# An antibody Fv against YaaA

The target was the S4 domain-containing protein YaaA, from the Terrabacteria group.

Target sequence: MKEIKINTEFITLGQFLKYINLIGSGAQAKEFLIENMVTVNAERESRRGRKLYPGYQVKIQDQEYLIGSDL

Starting Fv, numbered sequentially along each chain: VH: EVQLVESGGDLVKPGGSLKLSCAASGFTFSKAILSWVRQTPDKRLEWVATIFPEPDDIYYPDSVKGRFTISRDNAKNTLYLQMSSLKSEDSAMYYCARIESLKGMAFPYWGQGTLVTVSA VL: DIVMTQSPSSLTVTAGEKVTMSCTSSQSLLYSNGTIKFSTWYQQKPGQPPKVLIYWASNRQSGVPDRFTGSGSGTDFTLTISSVQAEDLAVYYCQNFFNGLTTFGGGTKLELK

Predicted starting complex, target first:
Amino acid sequence: MKEIKINTEFITLGQFLKYINLIGSGAQAKEFLIENMVTVNAERESRRGRKLYPGYQVKIQDQEYLIGSDL
Amino acid sequence: EVQLVESGGDLVKPGGSLKLSCAASGFTFSKAILSWVRQTPDKRLEWVATIFPEPDDIYYPDSVKGRFTISRDNAKNTLYLQMSSLKSEDSAMYYCARIESLKGMAFPYWGQGTLVTVSA
Amino acid sequence: DIVMTQSPSSLTVTAGEKVTMSCTSSQSLLYSNGTIKFSTWYQQKPGQPPKVLIYWASNRQSGVPDRFTGSGSGTDFTLTISSVQAEDLAVYYCQNFFNGLTTFGGGTKLELK
Repeated sequence: MKEIKINTEFITLGQFLKYINLIGSGAQAKEFLIENMVTVNAERESRRGRKLYPGYQVKIQDQEYLIGSDL
Repeated sequence: EVQLVESGGDLVKPGGSLKLSCAASGFTFSKAILSWVRQTPDKRLEWVATIFPEPDDIYYPDSVKGRFTISRDNAKNTLYLQMSSLKSEDSAMYYCARIESLKGMAFPYWGQGTLVTVSA
Repeated sequence: DIVMTQSPSSLTVTAGEKVTMSCTSSQSLLYSNGTIKFSTWYQQKPGQPPKVLIYWASNRQSGVPDRFTGSGSGTDFTLTISSVQAEDLAVYYCQNFFNGLTTFGGGTKLELK
């Protein structure tokens, strides 16, 4: 599991995918989430607008991420 | 000034139901992350439920999952806790509290609580 | 489920003494690139709701005296009161947040002789 720190109250799942370089733009997020298994806090998530707060766990395929904070 | 005012605590019998309310003011209610936290007679703090601004982003501990339902009414600036299948171990002071994500998901704002007693 | 084990459960000390209390998470939260700092410390005086002292393991809440210091990361967190004052008589709780779930420690009751 890898910690990904944010400096805001939250980021969206689409923003997260772009931030970790799994997509090139926010426009690609919807297709990525349809084609790949993604969970947030152990529940399947396909909405690019899903808000991710500090302490949230995101699993993408077999990789696990924890949302941390720089603050 | 942030204010959280709980109501609806009562004496109920085991197996009964009760609905708690929390009237909120002094902040943008629809954007707030809100929780119920209870304090049992032995002074232990137990988290009960959290609802995020997104209405389907809701969390419960196993001890209350399936029995308790947190909800919010953004038009009335009111948070609710519907409790059912109440047990003696649910007896506690129930607090309404607000989470601050920028402060480590801490609870800097609490109400004064409403007392729930479950007894035969 | 994460359990926060807080110790000691109670302390009796004299004013001016240094006090240290600890919380340990049952979940190993040591990851490949860091450790989690989701630890909050609360003070609760009789008849009042809990009050935040420390958030993000070590950040002092506004208005909290400098004698309160939080430290630690990952699974082990401490609260230190460098010189206990009479007004510090309270119960202290730690809190963790992970995966949408909040967990409190069992509390440390601080009493003065």

Every structure and binding effect here, however plausible, was computed rather than measured.

## The CDR-H2 charges and light-chain aromatics

We began with heavy-chain D56E and D57L in CDR-H2, which were predicted to strongly disfavor binding. The aspartates had formed salt bridges with the target's R47 and R50, respectively, and D57 had hydrogen-bonded to its Y56. The variant could not be placed reliably; leucine's inability to pair with arginine was one possible reason.

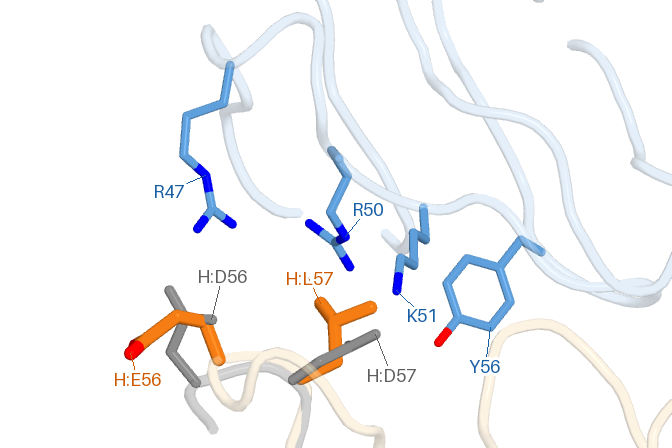
Heavy-chain D56E and D57L overlaid on the earlier pose near target R47, R50, K51 and Y56, with old side chains gray, new ones orange and target residues blue. Here and below, any dashes link polar atoms that lie close in one sampled model; the text follows the consensus of the predictions, so the two can differ.

For light-chain W56L and F97S, the computed call was much worse. The CDR-L2 tryptophan had rested against the target's P54, S69 and L71, and the CDR-L3 phenylalanine against its G55. No dependable pose emerged, perhaps because smaller side chains left that surface uncovered.

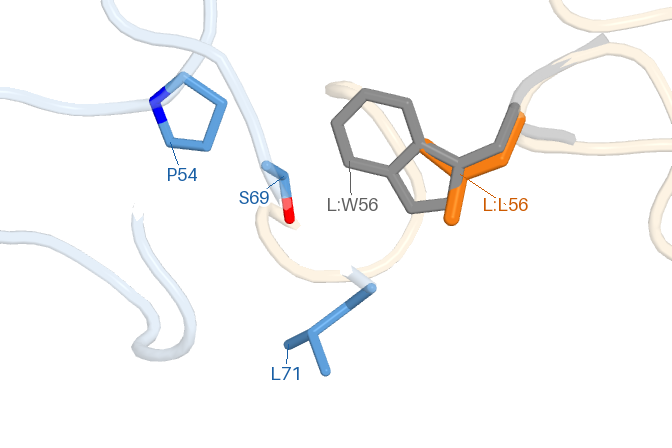
Light-chain W56L overlaid on the earlier pose near target P54, S69 and L71.

## Around the target's N41 and G55

In this model, heavy-chain Y59L with light-chain G100T left the binder far worse at binding. The CDR-H2 tyrosine had hydrogen-bonded to the target's N41 and R50, which a leucine side chain cannot do, while the CDR-L3 glycine had only grazed N41. The new pose was uncertain.

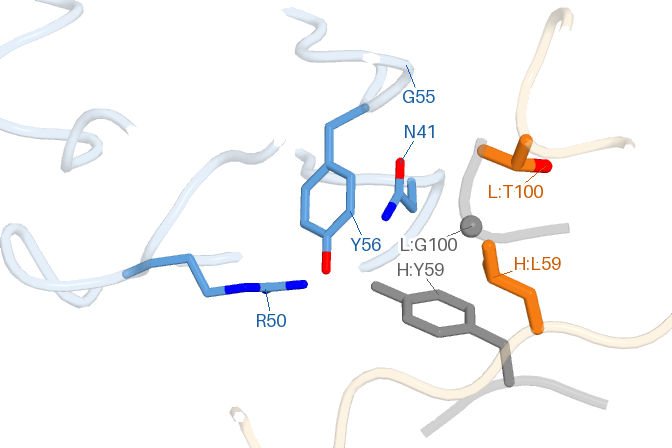
Heavy-chain Y59L and light-chain G100T near target N41, R50, G55 and Y56.

All told, the light-chain N33S and F38L variant, altered in CDR-L1, was predicted to bind about the same. Serine gave up asparagine's hydrogen bond to the target's E3 backbone, and leucine touched the target's G55 and L66 instead of P54 and G55. This corner seemed to tolerate rearrangement, but we kept the starting baseline.

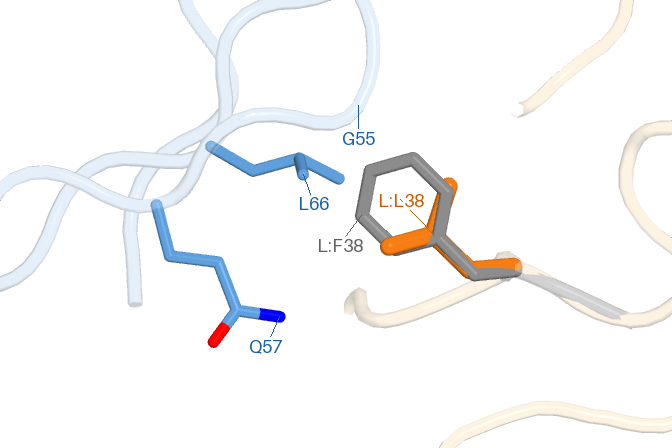
Light-chain F38L near target G55, Q57 and L66, with the old binder overlaid on the new pose.

When heavy-chain Y59D and S101Y were introduced, the modelled complex was far weaker. Aspartate lacked the tyrosine's reach, and a bulky ring replaced the CDR-H3 serine that had hydrogen-bonded to the target's E9 backbone. Without a trustworthy pose, either remained suspect.

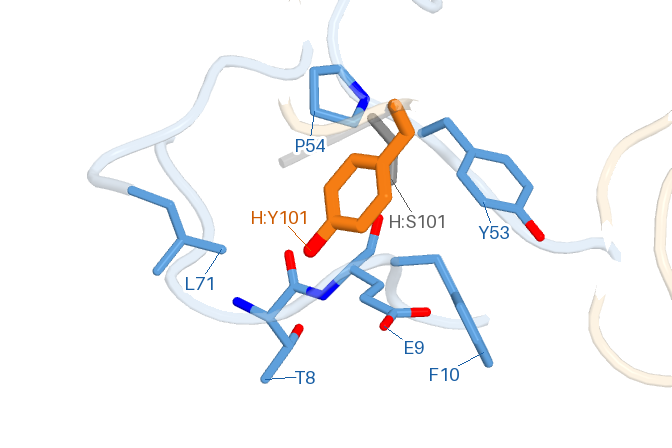
Heavy-chain S101Y near target E9, F10, Y53 and P54.

Heavy-chain Y59Q with light-chain F38I was evaluated next, and the prediction was unfavorable, with no settled pose. Glutamine could still hydrogen-bond but had no ring to lay against the target's N41, and isoleucine removed the ring beside its P54 and G55. Every replacement of heavy-chain Y59 had now fared poorly, though never alone.

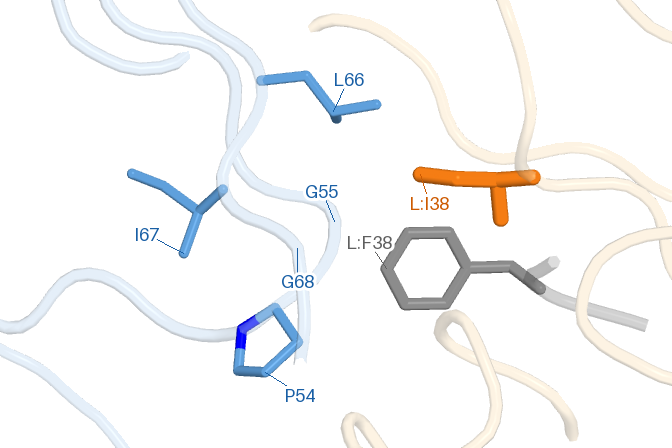
Light-chain F38I near target P54, G55 and L66.

## The target's Y53 and N-terminus

Heavy-chain I33F in CDR-H1 and F52K in CDR-H2 were predicted to strongly disfavor binding. Both original residues had leaned on the target's Y53, and F52 also on its Y56. Added bulk or charge may have spoiled that hydrophobic fit, though no reliable structure showed how.

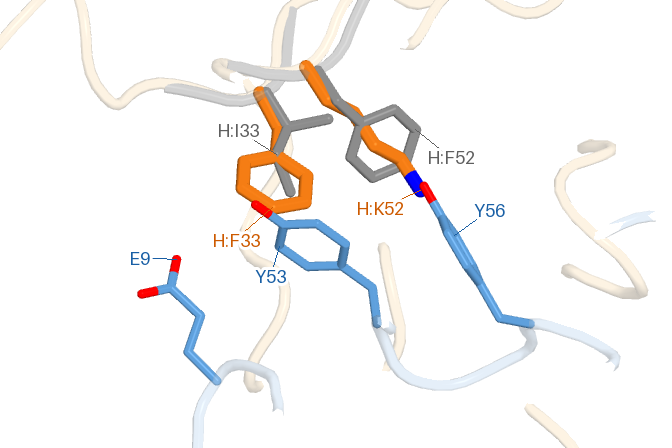
Heavy-chain I33F and F52K overlaid on the earlier pose near target E9, Y53 and Y56.

For light-chain Y31S and N99A, the computed call was much better. In CDR-L1, tyrosine had covered the target's M1 and L66; serine met its K2 instead. In CDR-L3, alanine preserved the contact with target N41 and the backbone hydrogen bond to G55. Light-chain S32 gained a backbone hydrogen bond to the target's M1, and light-chain F98 reached its M1 and Q57. Smaller side chains may have let the loops settle closer. This pair became the baseline.

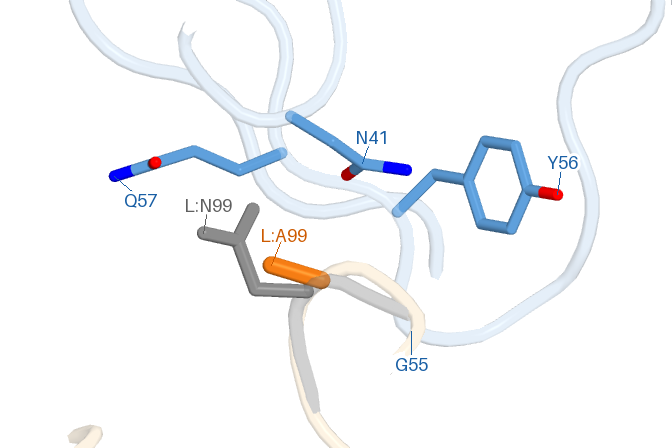
Light-chain N99A near target N41, G55, Y56 and Q57.

## CDR-H3 and CDR-L1

In this model, heavy-chain M105Q and P108A, both in CDR-H3, left binding about the same. Glutamine exchanged methionine's nonpolar contact with the target's P54 for a hydrogen bond to its backbone, apparently an even trade. Position 108 stayed clear of the target, and the baseline stood.

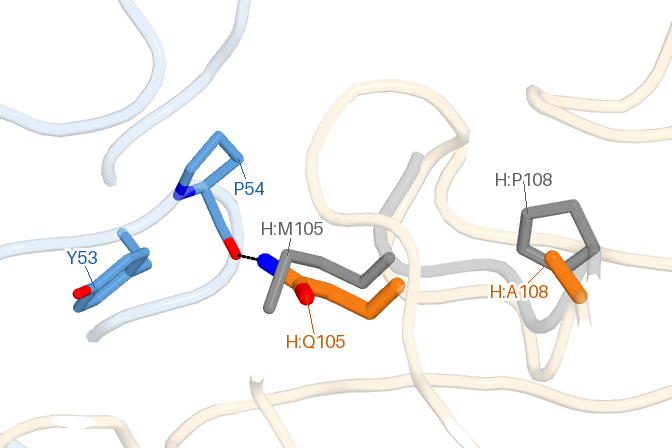
Heavy-chain M105Q and P108A near target Y53 and P54.

All told, the variant combining heavy-chain M105Q with light-chain T35I was predicted to bind more weakly. Glutamine made the same exchange, while isoleucine lost threonine's faint contact with the target's E3. The previous step cast suspicion on T35I, although the contacts explained little.

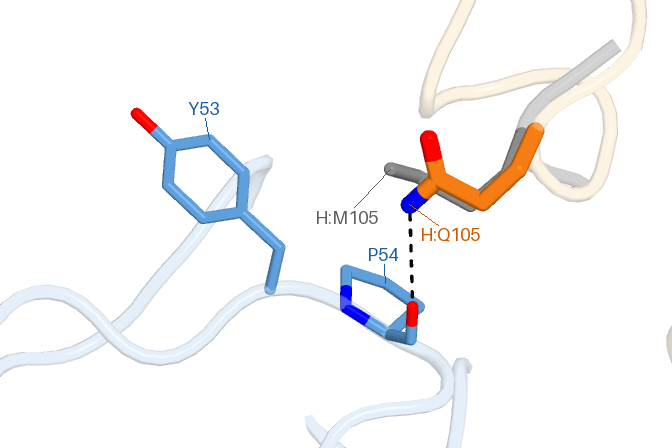
Heavy-chain M105Q near target Y53 and P54.

When light-chain G34A and I36K were introduced in CDR-L1, the modelled complex was tighter. Alanine's methyl group reached the target's E3, while lysine abandoned isoleucine's contact with its L66. Heavy-chain M105 picked up target Y53, but light-chain S32 and N33 lost their hydrogen bonds to the target, so the contacts only partly explained the gain. Both mutations joined the baseline.

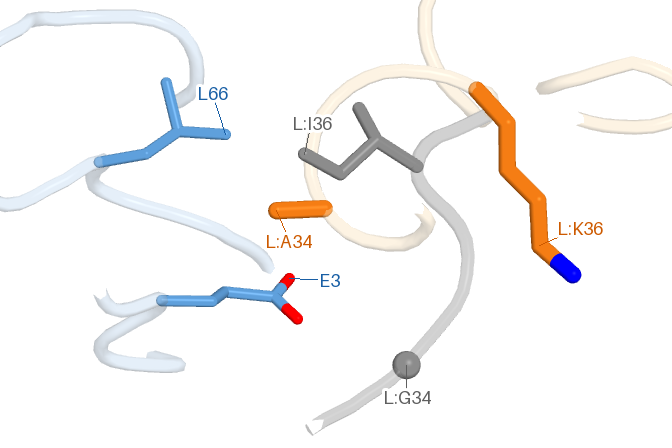
Light-chain G34A and I36K near target E3 and L66, with the old binder overlaid on the new pose.

## CDR-L3 and the heavy-chain loops

Heavy-chain D57Y with light-chain A99L was evaluated, and the prediction was strongly unfavorable. Tyrosine hydrogen-bonded to the target's E45 and R47 but forfeited the R50 salt bridge and Y56 hydrogen bond. Leucine kept alanine's contacts and added target Q57. As with heavy-chain D57L, the missing charge was a plausible cause, and new contacts did not compensate.

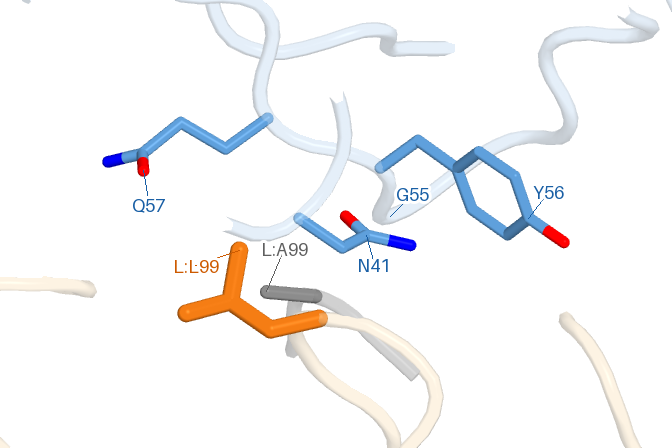
Light-chain A99L near target N41, G55, Y56 and Q57.

Heavy-chain L102M and light-chain G100F were predicted to strongly disfavor binding. The CDR-H3 leucine had touched the target's L71, and the glycine had skirted its N41. The pose was unresolved, but both replacements of this glycine had accompanied large losses, suggesting limited room or a need for backbone flexibility.

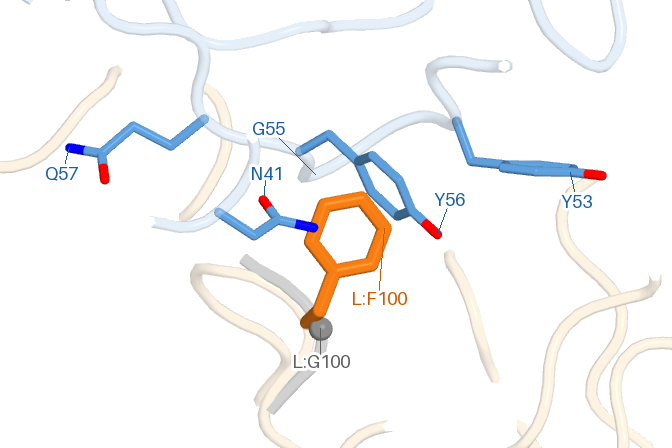
Light-chain G100F overlaid on the earlier pose near target N41, G55, Y56 and Q57.

For light-chain F97Y and F98L, the computed call was worse. Tyrosine kept the target's G55 but lost Y56, and leucine kept its Q57 but lost M1 and L66. The phenylalanines apparently covered this surface more fully.

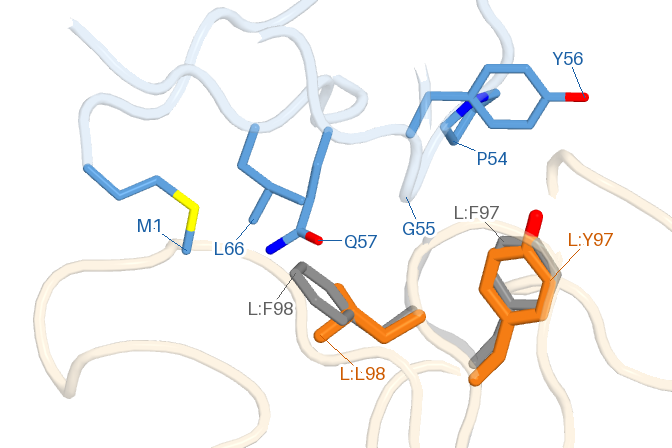
Light-chain F97Y and F98L near target M1, G55, Y56, Q57 and L66.

In this model, heavy-chain S101N with light-chain L29I left the binder worse at binding. Asparagine hydrogen-bonded to the target's E9 backbone, which serine by then only brushed, and the CDR-L1 isoleucine newly reached its M1. These added contacts did not explain the decline.

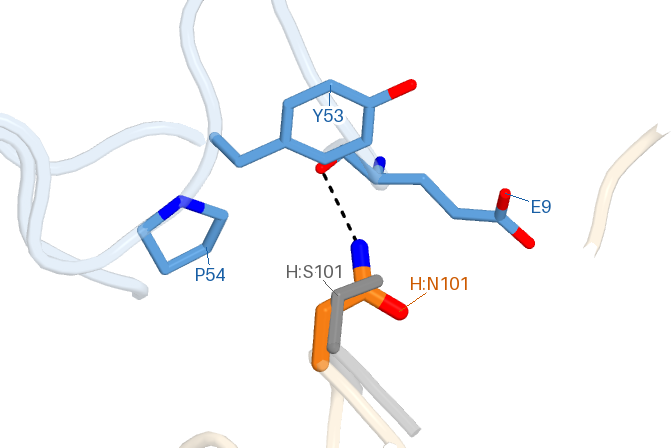
Heavy-chain S101N near target E9, Y53 and P54.

## What the target wanted

The best design carried light-chain Y31S, G34A, I36K and N99A, and was predicted to bind far better than the start.

Final sequence: VH: EVQLVESGGDLVKPGGSLKLSCAASGFTFSKAILSWVRQTPDKRLEWVATIFPEPDDIYYPDSVKGRFTISRDNAKNTLYLQMSSLKSEDSAMYYCARIESLKGMAFPYWGQGTLVTVSA VL: DIVMTQSPSSLTVTAGEKVTMSCTSSQSLLSSNATKKFSTWYQQKPGQPPKVLIYWASNRQSGVPDRFTGSGSGTDFTLTISSVQAEDLAVYYCQNFFAGLTTFGGGTKLELK

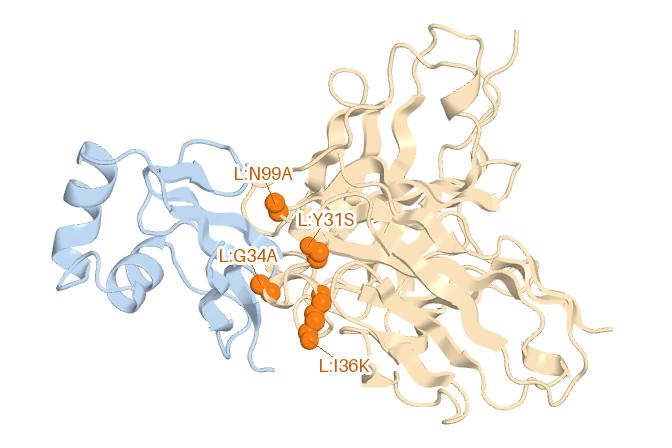
The final complex, with the target pale blue, the binder pale orange and mutated side chains as orange spheres.

The predictions favored keeping acidic heavy-chain E54, D56 and D57 opposite the target's K51, R47 and R50, and heavy-chain Y59 hydrogen-bonded to its N41 and R50. Hydrophobic heavy-chain I33, F52 and M105 covered the target's Y53, though glutamine could be tolerated at 105.

On the light chain, they favored aromatic W56 against the target's S69, and F97 and F98 across its G55–Q57, M1 and L66. Small side chains suited light-chain positions 31, 34 and 99, alongside lysine at 36, with the backbone of 99 bonded to target G55.

They argued against removing the heavy-chain D57 charge, replacing heavy-chain Y59, shrinking those light-chain aromatics or enlarging light-chain G100. Because mutations came in pairs, each individual preference remained an inference.